How can a nanobody cover exposed hydrophobic side chains when charged ones lie right beside them? This largely helical site on a bacterial nucleotidyltransferase poses that problem: burying nonpolar surface is favorable, but burying an unpaired charge is costly. All structures and outcomes here are computed predictions, with no binding measured.

Target: MKLDLTSLEKALKSYENALGFAKERLNNPVSSVESNVVKAGVIQNFEFTYELCWKFMKRWLEFNLMPGLLDGVSRKELFRHALEHKLILDFNTWVKYHELRNTTSHTYNYEIAEEIYEMADEFFLDAKHLYQMIEAKNE

Starting nanobody: DVQLQESGGGLVQAGGSLRLSCAASGSTVPLYGMGWWRQAPGKEREFVARISSRGRTLLADSVKGRFTISIDSAENTLALQMNRLKPEDTAVYYCFAIGSKLYWGQGTQVTVSS

This is the structural model for those sequences.
Amino acid sequence: MKLDLTSLEKALKSYENALGFAKERLNNPVSSVESNVVKAGVIQNFEFTYELCWKFMKRWLEFNLMPGLLDGVSRKELFRHALEHKLILDFNTWVKYHELRNTTSHTYNYEIAEEIYEMADEFFLDAKHLYQMIEAKNE
Amino acid sequence: DVQLQESGGGLVQAGGSLRLSCAASGSTVPLYGMGWWRQAPGKEREFVARISSRGRTLLADSVKGRFTISIDSAENTLALQMNRLKPEDTAVYYCFAIGSKLYWGQGTQVTVSS
């Protein structure tokens, strides 16, 4: 059975739109309120897209290897499997995305929000790569 | 649309070096990163290296310590410095860029003789 990637595809498009808007809008000086609102949009798209990425990694791995294989494993163990099966390019990068996502779940923090914004382009590249690898292997 | 042109490929002895370049031209659509993939005869295309628009790099494990990816701001070109080349580095090297879609160059041949 082929995985339905529609939700991930939509998330990537929303994320791309948020990134494009932020790059255009923040290319010139703007108020701190406008900057914060624009960056919050990017951060929310990061959070949503990140959640879909690891869920699709898990679904693909369980579908293609063994149902229940990844029950109860840590996110790091999931990423190790994803790397082994060439769904992702780098383990440590995805561990960093997980750490950033976890921190936002606990408290709002300007420093963490800024760090996510600084990584936003790199995350888009990695999430898009994941989508393309799953799509190519979705025979 | 973005057009990508690779250059710098060729024949080199094992242990040698090559520098690949990729010039991007065309529309001014946003790009989020650029990089290199390679394909040896009869093998699947393999990731080599990428650099994000913010300058952060990622290299495949097989080339870490030997290859360096950079943007040449003076010439507005992507570069791949390949040192200590091995016969297994022999492949067609494709430049890619990531924007609203993936853009690919036509490829440049790198051949490493033993």
């Amino acid at each position: 059975m082929k995985l339905d990637l529609t939700s991930l595809e939509k998330a990537l498009k929303s994320y791309e739109n948020a990134l494009g808007f932020a790059k255009e809008r923040l290319n010139n000086p703007v108020s701190s309120v406008e900057s914060n609102v624009v960056k919050a949009g990017v951060i929310q798209n990061f959070e949503f897209t990140y959640e879909l990425c690891w869920k699709f990694m898990k679904r693909w791995l369980e579908f293609n290897l063994m149902p229940g294989l990844l029950d109860g494993v840590s996110r790091k163990e999931l990423f190790r499997h994803a790397l082994e099966h060439k769904l992702i390019l780098d383990f440590n990068t995805w561990v960093k995305y997980h750490e950033l996502r976890n921190t936002t779940s606990h408290t709002y923090n300007y420093e963490i929000a800024e760090e996510i914004y600084e990584m936003a382009d790199e995350f888009f590249l990695d999430a898009k790569h994941l989508y393309q690898m799953i799509e190519a292997k979705n025979e | 649309d973005v057009q990508l042109q690779e250059s710098g490929g060729g024949l080199v002895q094992a242990g040698g070096s090559l520098r690949l370049s990729c010039a991007a031209s065309g529309s001014t659509v946003p790009l989020y990163g650029m990089g290199w993939w390679r394909q040896a005869p009869g093998k699947e295309r393999e990731f080599v290296a990428r650099i994000s628009s913010r300058g952060r790099t990622l290299l495949a494990d097989s080339v870490k310590g030997r290859f360096t990816i950079s943007i040449d701001s003076a010439e507005n070109t992507l570069a791949l410095q390949m040192n200590r080349l091995k016969p297994e580095d022999t492949a067609v090297y494709y430049c890619f860029a990531i924007g609203s879609k993936l853009y690919w160059g036509q490829g440049t041949q790198v051949t490493v003789s033993s």

Numbering is sequential along each chain, not by an antibody scheme. Residues belong to the binder unless marked as the target's. Each trial is compared with the parent sequence, the best design so far.

Trial 1. What does G33R/S53G/S100I do, with one replacement in each binding loop (CDR)?

Result: It ranks worse. In the parent, S53 hydrogen-bonds to target D121, G33 grazes target L125, and S100 brushes target E16 and K128. The variant cannot be placed reliably, and no single replacement can be blamed.

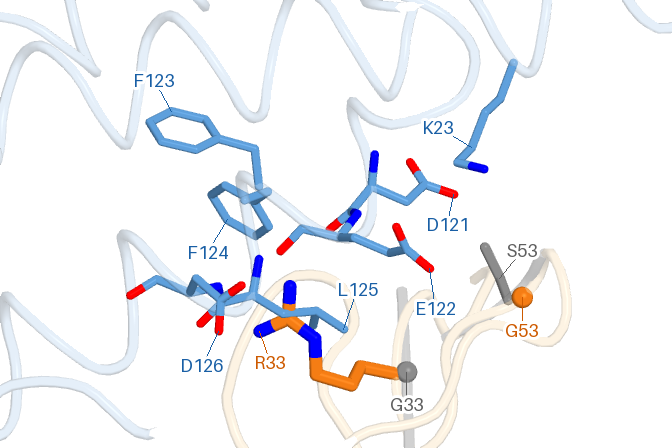
G33R and S53G are overlaid on the parent pose near target D121 and L125, with old side chains gray, new ones orange and target residues blue. Only one of the repeated predictions is pictured each time, with dashes for its possible hydrogen bonds; the text follows the consensus of the predictions, so the two can differ.

Trial 2. How does R56I/L58F/I98V fare in CDR2 and CDR3?

Result: A predicted loss, with an uncertain pose. The parent's L58 rests against target L89 and D90, and I98 against target L125. Isoleucine cannot reproduce R56's salt bridge to target E122, but reshaping either nonpolar contact could also matter.

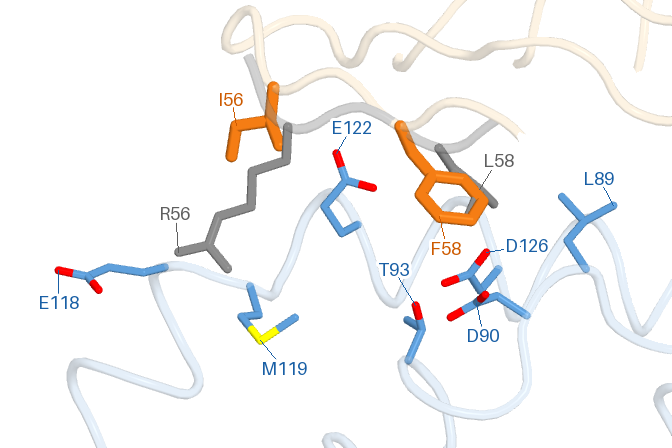
L58F and R56I are shown with target L89, D90, M119 and E122.

Trial 3. What follows from G99Q in CDR3?

Result: The design ranks worse. G99 only skims target E16, and the variant has no dependable pose. The loop may need glycine's backbone freedom.

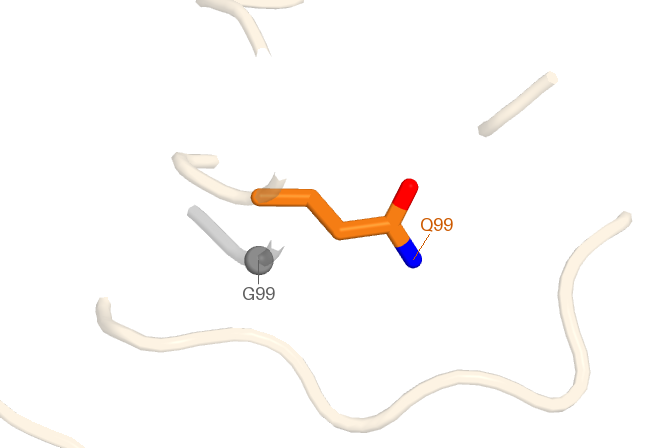
G99Q is shown with no target residue close enough to draw.

Trial 4. What about V29S/R56F/I98V, spanning all three loops?

Result: A large predicted gain, making this the parent sequence. F56 keeps the contact with target M119, a suitable partner for a nonpolar ring, while R50 takes over the salt bridge to target E122. V98 meets target K128 as well as L125, and R54 loses its salt bridge to target E118. Position 29 has no steady contact before or after. The credit cannot be divided among the replacements.

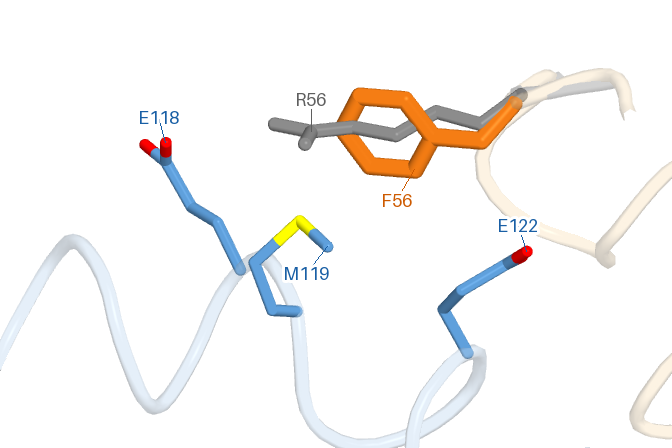
R56F is shown with target E118, M119 and E122.

Trial 5. How does P30S in CDR1 compare?

Result: It ranks better and is carried forward. Proline makes no lasting contact, and serine only brushes target K23. That explains little; releasing proline's backbone constraint may help the loop settle.

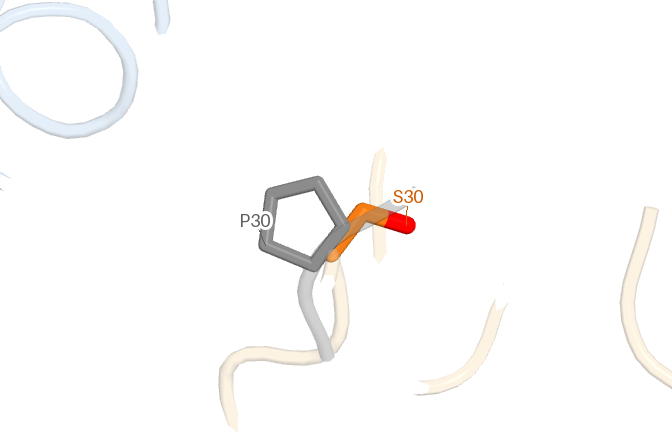
P30S is shown without any target residue in drawing range.

Trial 6. What happens with G33L in CDR1?

Result: It ranks far worse. Glycine lightly touches target L125, whereas leucine yields no reliable placement. Even beside a hydrophobic partner, there may be no room for a side chain.

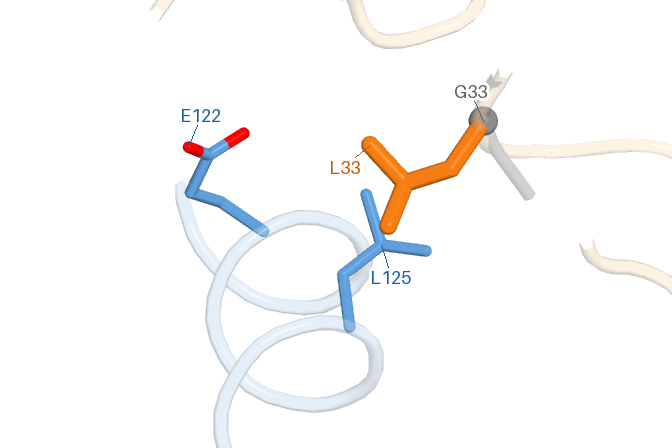
G33L is overlaid on the parent pose near target E122 and L125.

Trial 7. What does L102A do in CDR3?

Result: The ranking is about level, and the parent stays. Alanine gives up leucine's contact with target Q132, while R54 regains its salt bridge to target E118. Either the leucine contributes little or the changes offset each other.

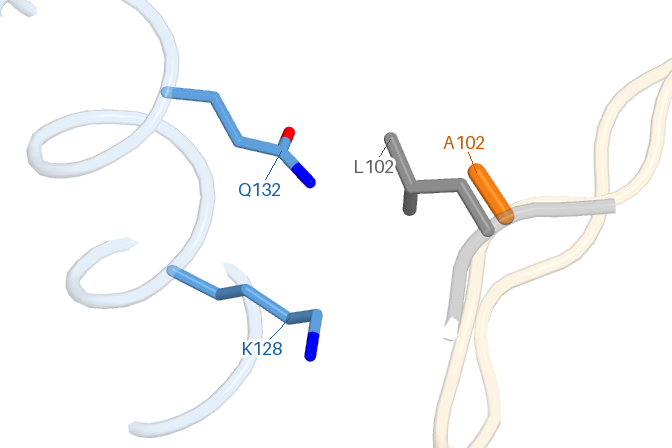
L102A is shown with target K128 and Q132.

Trial 8. How does CDR2 respond to R50L/S52E/R54Y?

Result: The predicted loss is large, and the pose unresolved. In the parent, R50 forms salt bridges with target E122 and D126, S52 hydrogen-bonds to target E122, and R54 lies against target E118. Removing two positive charges and adding a negative one plausibly suits this acidic patch poorly.

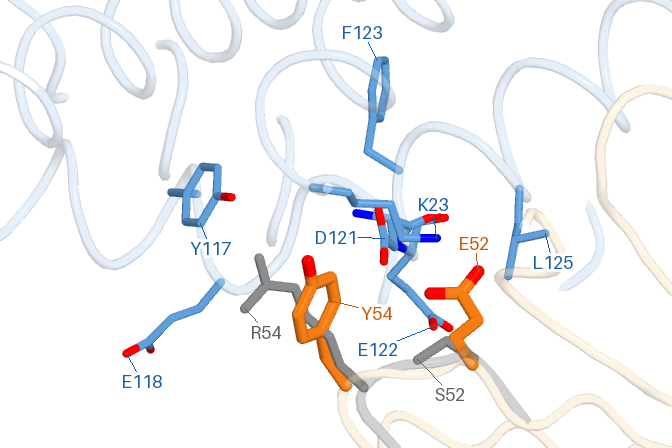
R54Y and S52E are overlaid on the parent pose near target E118, D121 and E122.

Trial 9. What of S52T/R54S/F56R in the same loop?

Result: It ranks worse. T52 hydrogen-bonds to target D121 instead of E122, and S54 also bonds to target D121. R56 trades contact with target M119 for E122 and the backbone of E118. The pose shifts, separating Y32 from target L19 and L125, and framework W37 from target H129. New hydrogen bonds evidently do not ensure a gain.

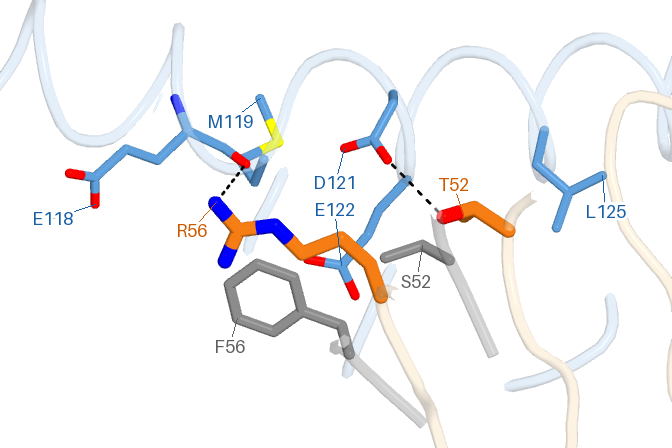
F56R and S52T are shown with target E118, M119, D121 and E122.

Trial 10. Where does S29I/S52D/F56Y, in CDR1 and CDR2, rank?

Result: Far worse, with no trustworthy pose. The parent's S29 grazes target K23, and F56 leans on target M119. Aspartate at 52 would put a negative charge where serine bonds to target E122, so repulsion is a plausible cause, though not an isolated one.

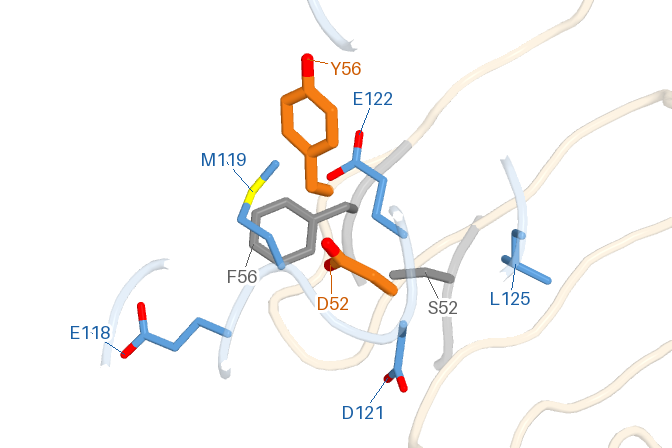
S52D and F56Y are shown with target M119, D121 and E122.

Trial 11. What comes of S52T/F56T/L102I in CDR2 and CDR3?

Result: A large predicted loss. The replacements put beta-branched side chains at positions that meet target E122, M119 and Q132, respectively. The new contacts are too uncertain to explain the outcome.

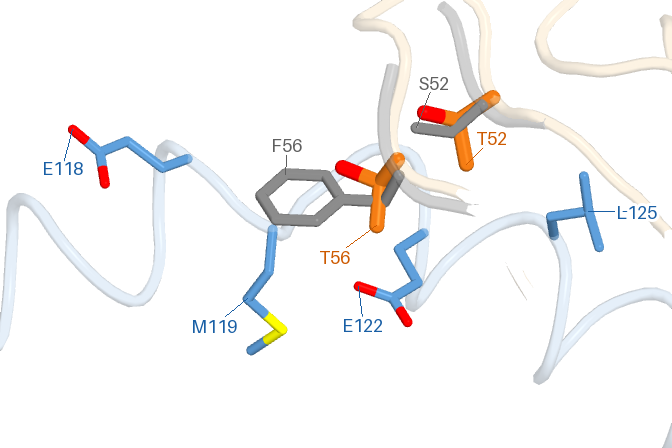
S52T and F56T are shown with target M119, E122 and L125.

Trial 12. How does S100T in CDR3 fare?

Result: The variant ranks worse. S100 makes backbone hydrogen bonds with target E16 and K128, and T100 keeps only the latter. The added methyl group may nudge the loop out of alignment.

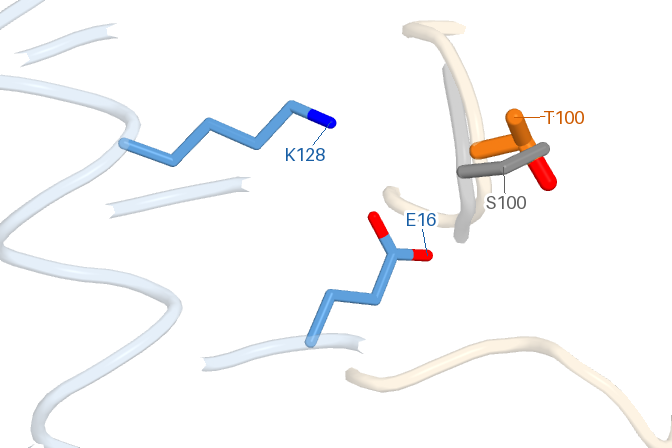
S100T is shown with target E16 and K128.

Trial 13. What does S52T/R54T/F56G do in CDR2?

Result: It ranks far worse. T52 touches target E122 and L125 without serine's hydrogen bond, and position 54 moves from target E118 to bond with D121. G56 loses the ring's contact with target M119. The pose shifts, again taking Y32 off target L19 and L125, so lost nonpolar contact may contribute.

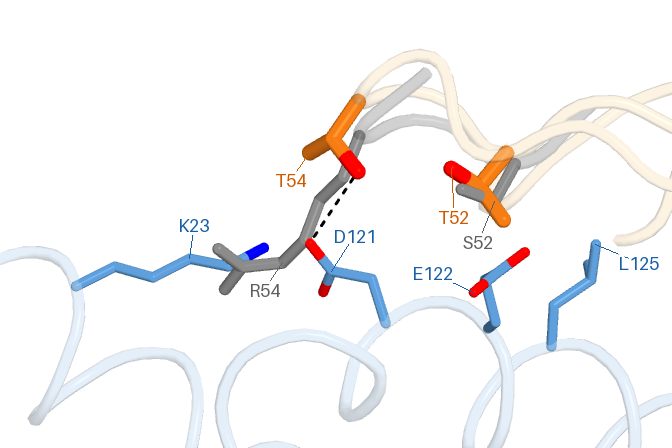
R54T and S52T are shown near target D121, E122 and L125, with the old binder overlaid on the new pose.

Trial 14. What follows from G33N in CDR1?

Result: A large predicted loss, with no convincing pose to replace the one where glycine skims target L125. Polar asparagine and nonpolar leucine each lose alone, and arginine loses in combination, suggesting a limit of space or backbone geometry.

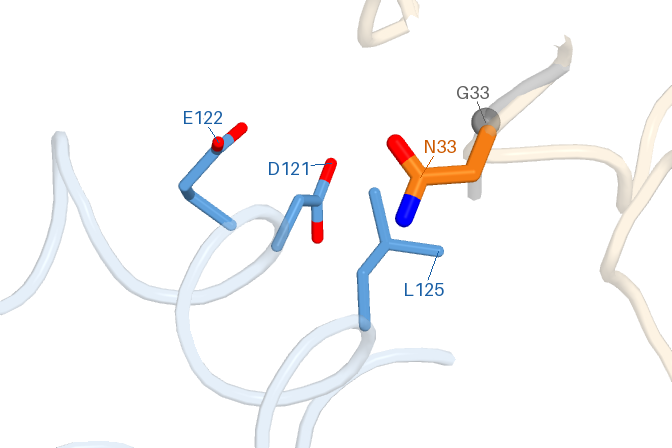
G33N is overlaid on the parent pose near target D121, E122 and L125.

Trial 15. How does Y32L/S53R/R54F, across CDR1 and CDR2, compare?

Result: It ranks better and becomes the parent sequence. In a shifted pose, L32 keeps target F124 and adds K128, giving up target E16, L19 and L125. R53 loses serine's hydrogen bond to target D121, while position 54 moves from target E118 to lie against D121. W37 exchanges target H129 for K86 and M133. R50 gains target L89 but loses its bridge to target E122, and F56 leaves target M119. The gain may reflect the overall refitting.

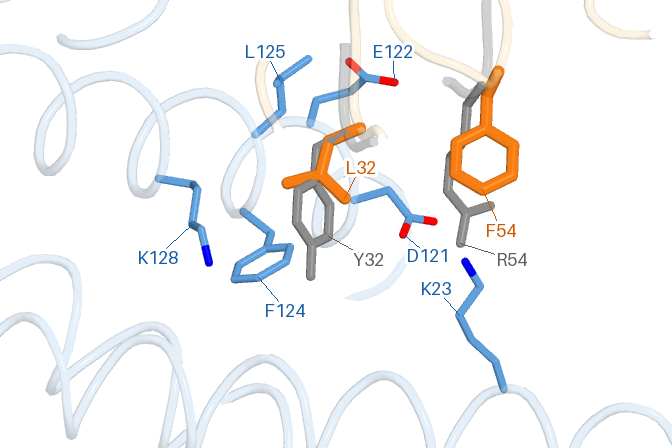
Y32L and R54F are shown near target D121, F124 and K128, with the old binder overlaid on the new pose.

Trial 16. What happens with L32Y/F54S/V98I, one replacement per loop?

Result: A predicted loss. Y32 retains leucine's partners and adds a hydrogen bond to target E16, while I98, like valine, contacts target L125 and H129. S54 scarcely reaches target D121, so losing the ring may outweigh the new bond, although this is not tested alone.

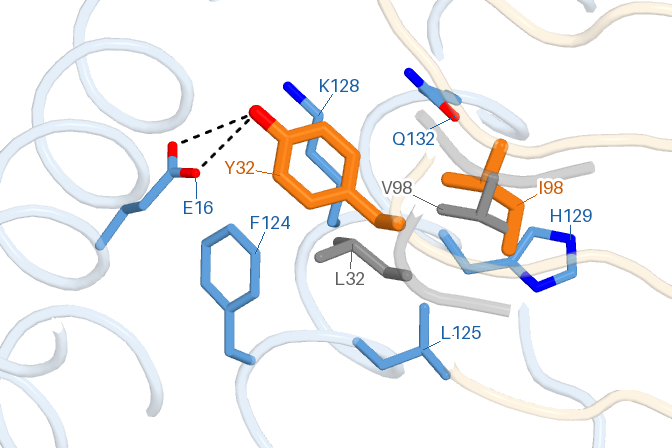
L32Y and V98I are shown with target E16, F124, L125, K128 and H129.

The best design combines trials 4, 5 and 15 as V29S/P30S/Y32L/S53R/R54F/R56F/I98V. It ranks far better than the start, with a confidently predicted interface.

Final nanobody: DVQLQESGGGLVQAGGSLRLSCAASGSTSSLLGMGWWRQAPGKEREFVARISRFGFTLLADSVKGRFTISIDSAENTLALQMNRLKPEDTAVYYCFAVGSKLYWGQGTQVTVSS

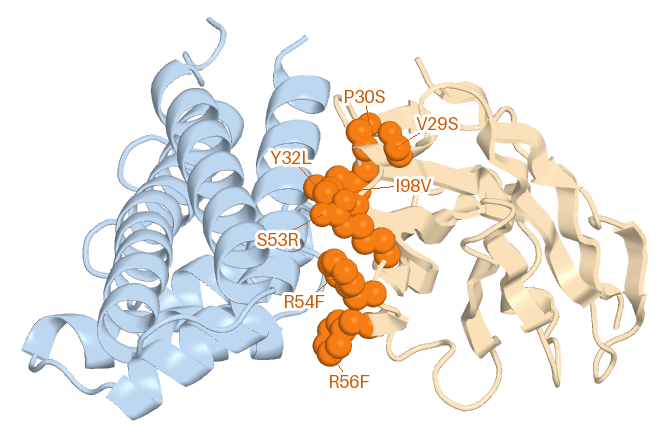
The final complex shows the target in pale blue, the binder in pale orange and side chains that differ from the start as orange spheres.

For this target, the predictions favor broad nonpolar coverage with a few polar anchors. Aliphatic L32 and V98 cover target F124 and L125, respectively. Framework W37 and F47 join L58 around target L89. Aromatic F54 and F56 lie against target D121 and E122, so an acidic neighbor need not demand a positive partner. The choices at 32, 54, 56 and 98 are supported only in combination.

Among the polar anchors, positive R50 pairs with target D126 and hydrogen-bonds to target H129, while small S52 bonds to target E122. Every combination replacing either ranks worse. Single replacements give the clearest guidance: the predictions favor glycine at 33 and 99, serine over proline at 30, and serine over threonine at 100, while 102 tolerates alanine. They argue against adding bulk at those glycines and, less directly, against placing negative charge at 52 beside the target's acidic patch.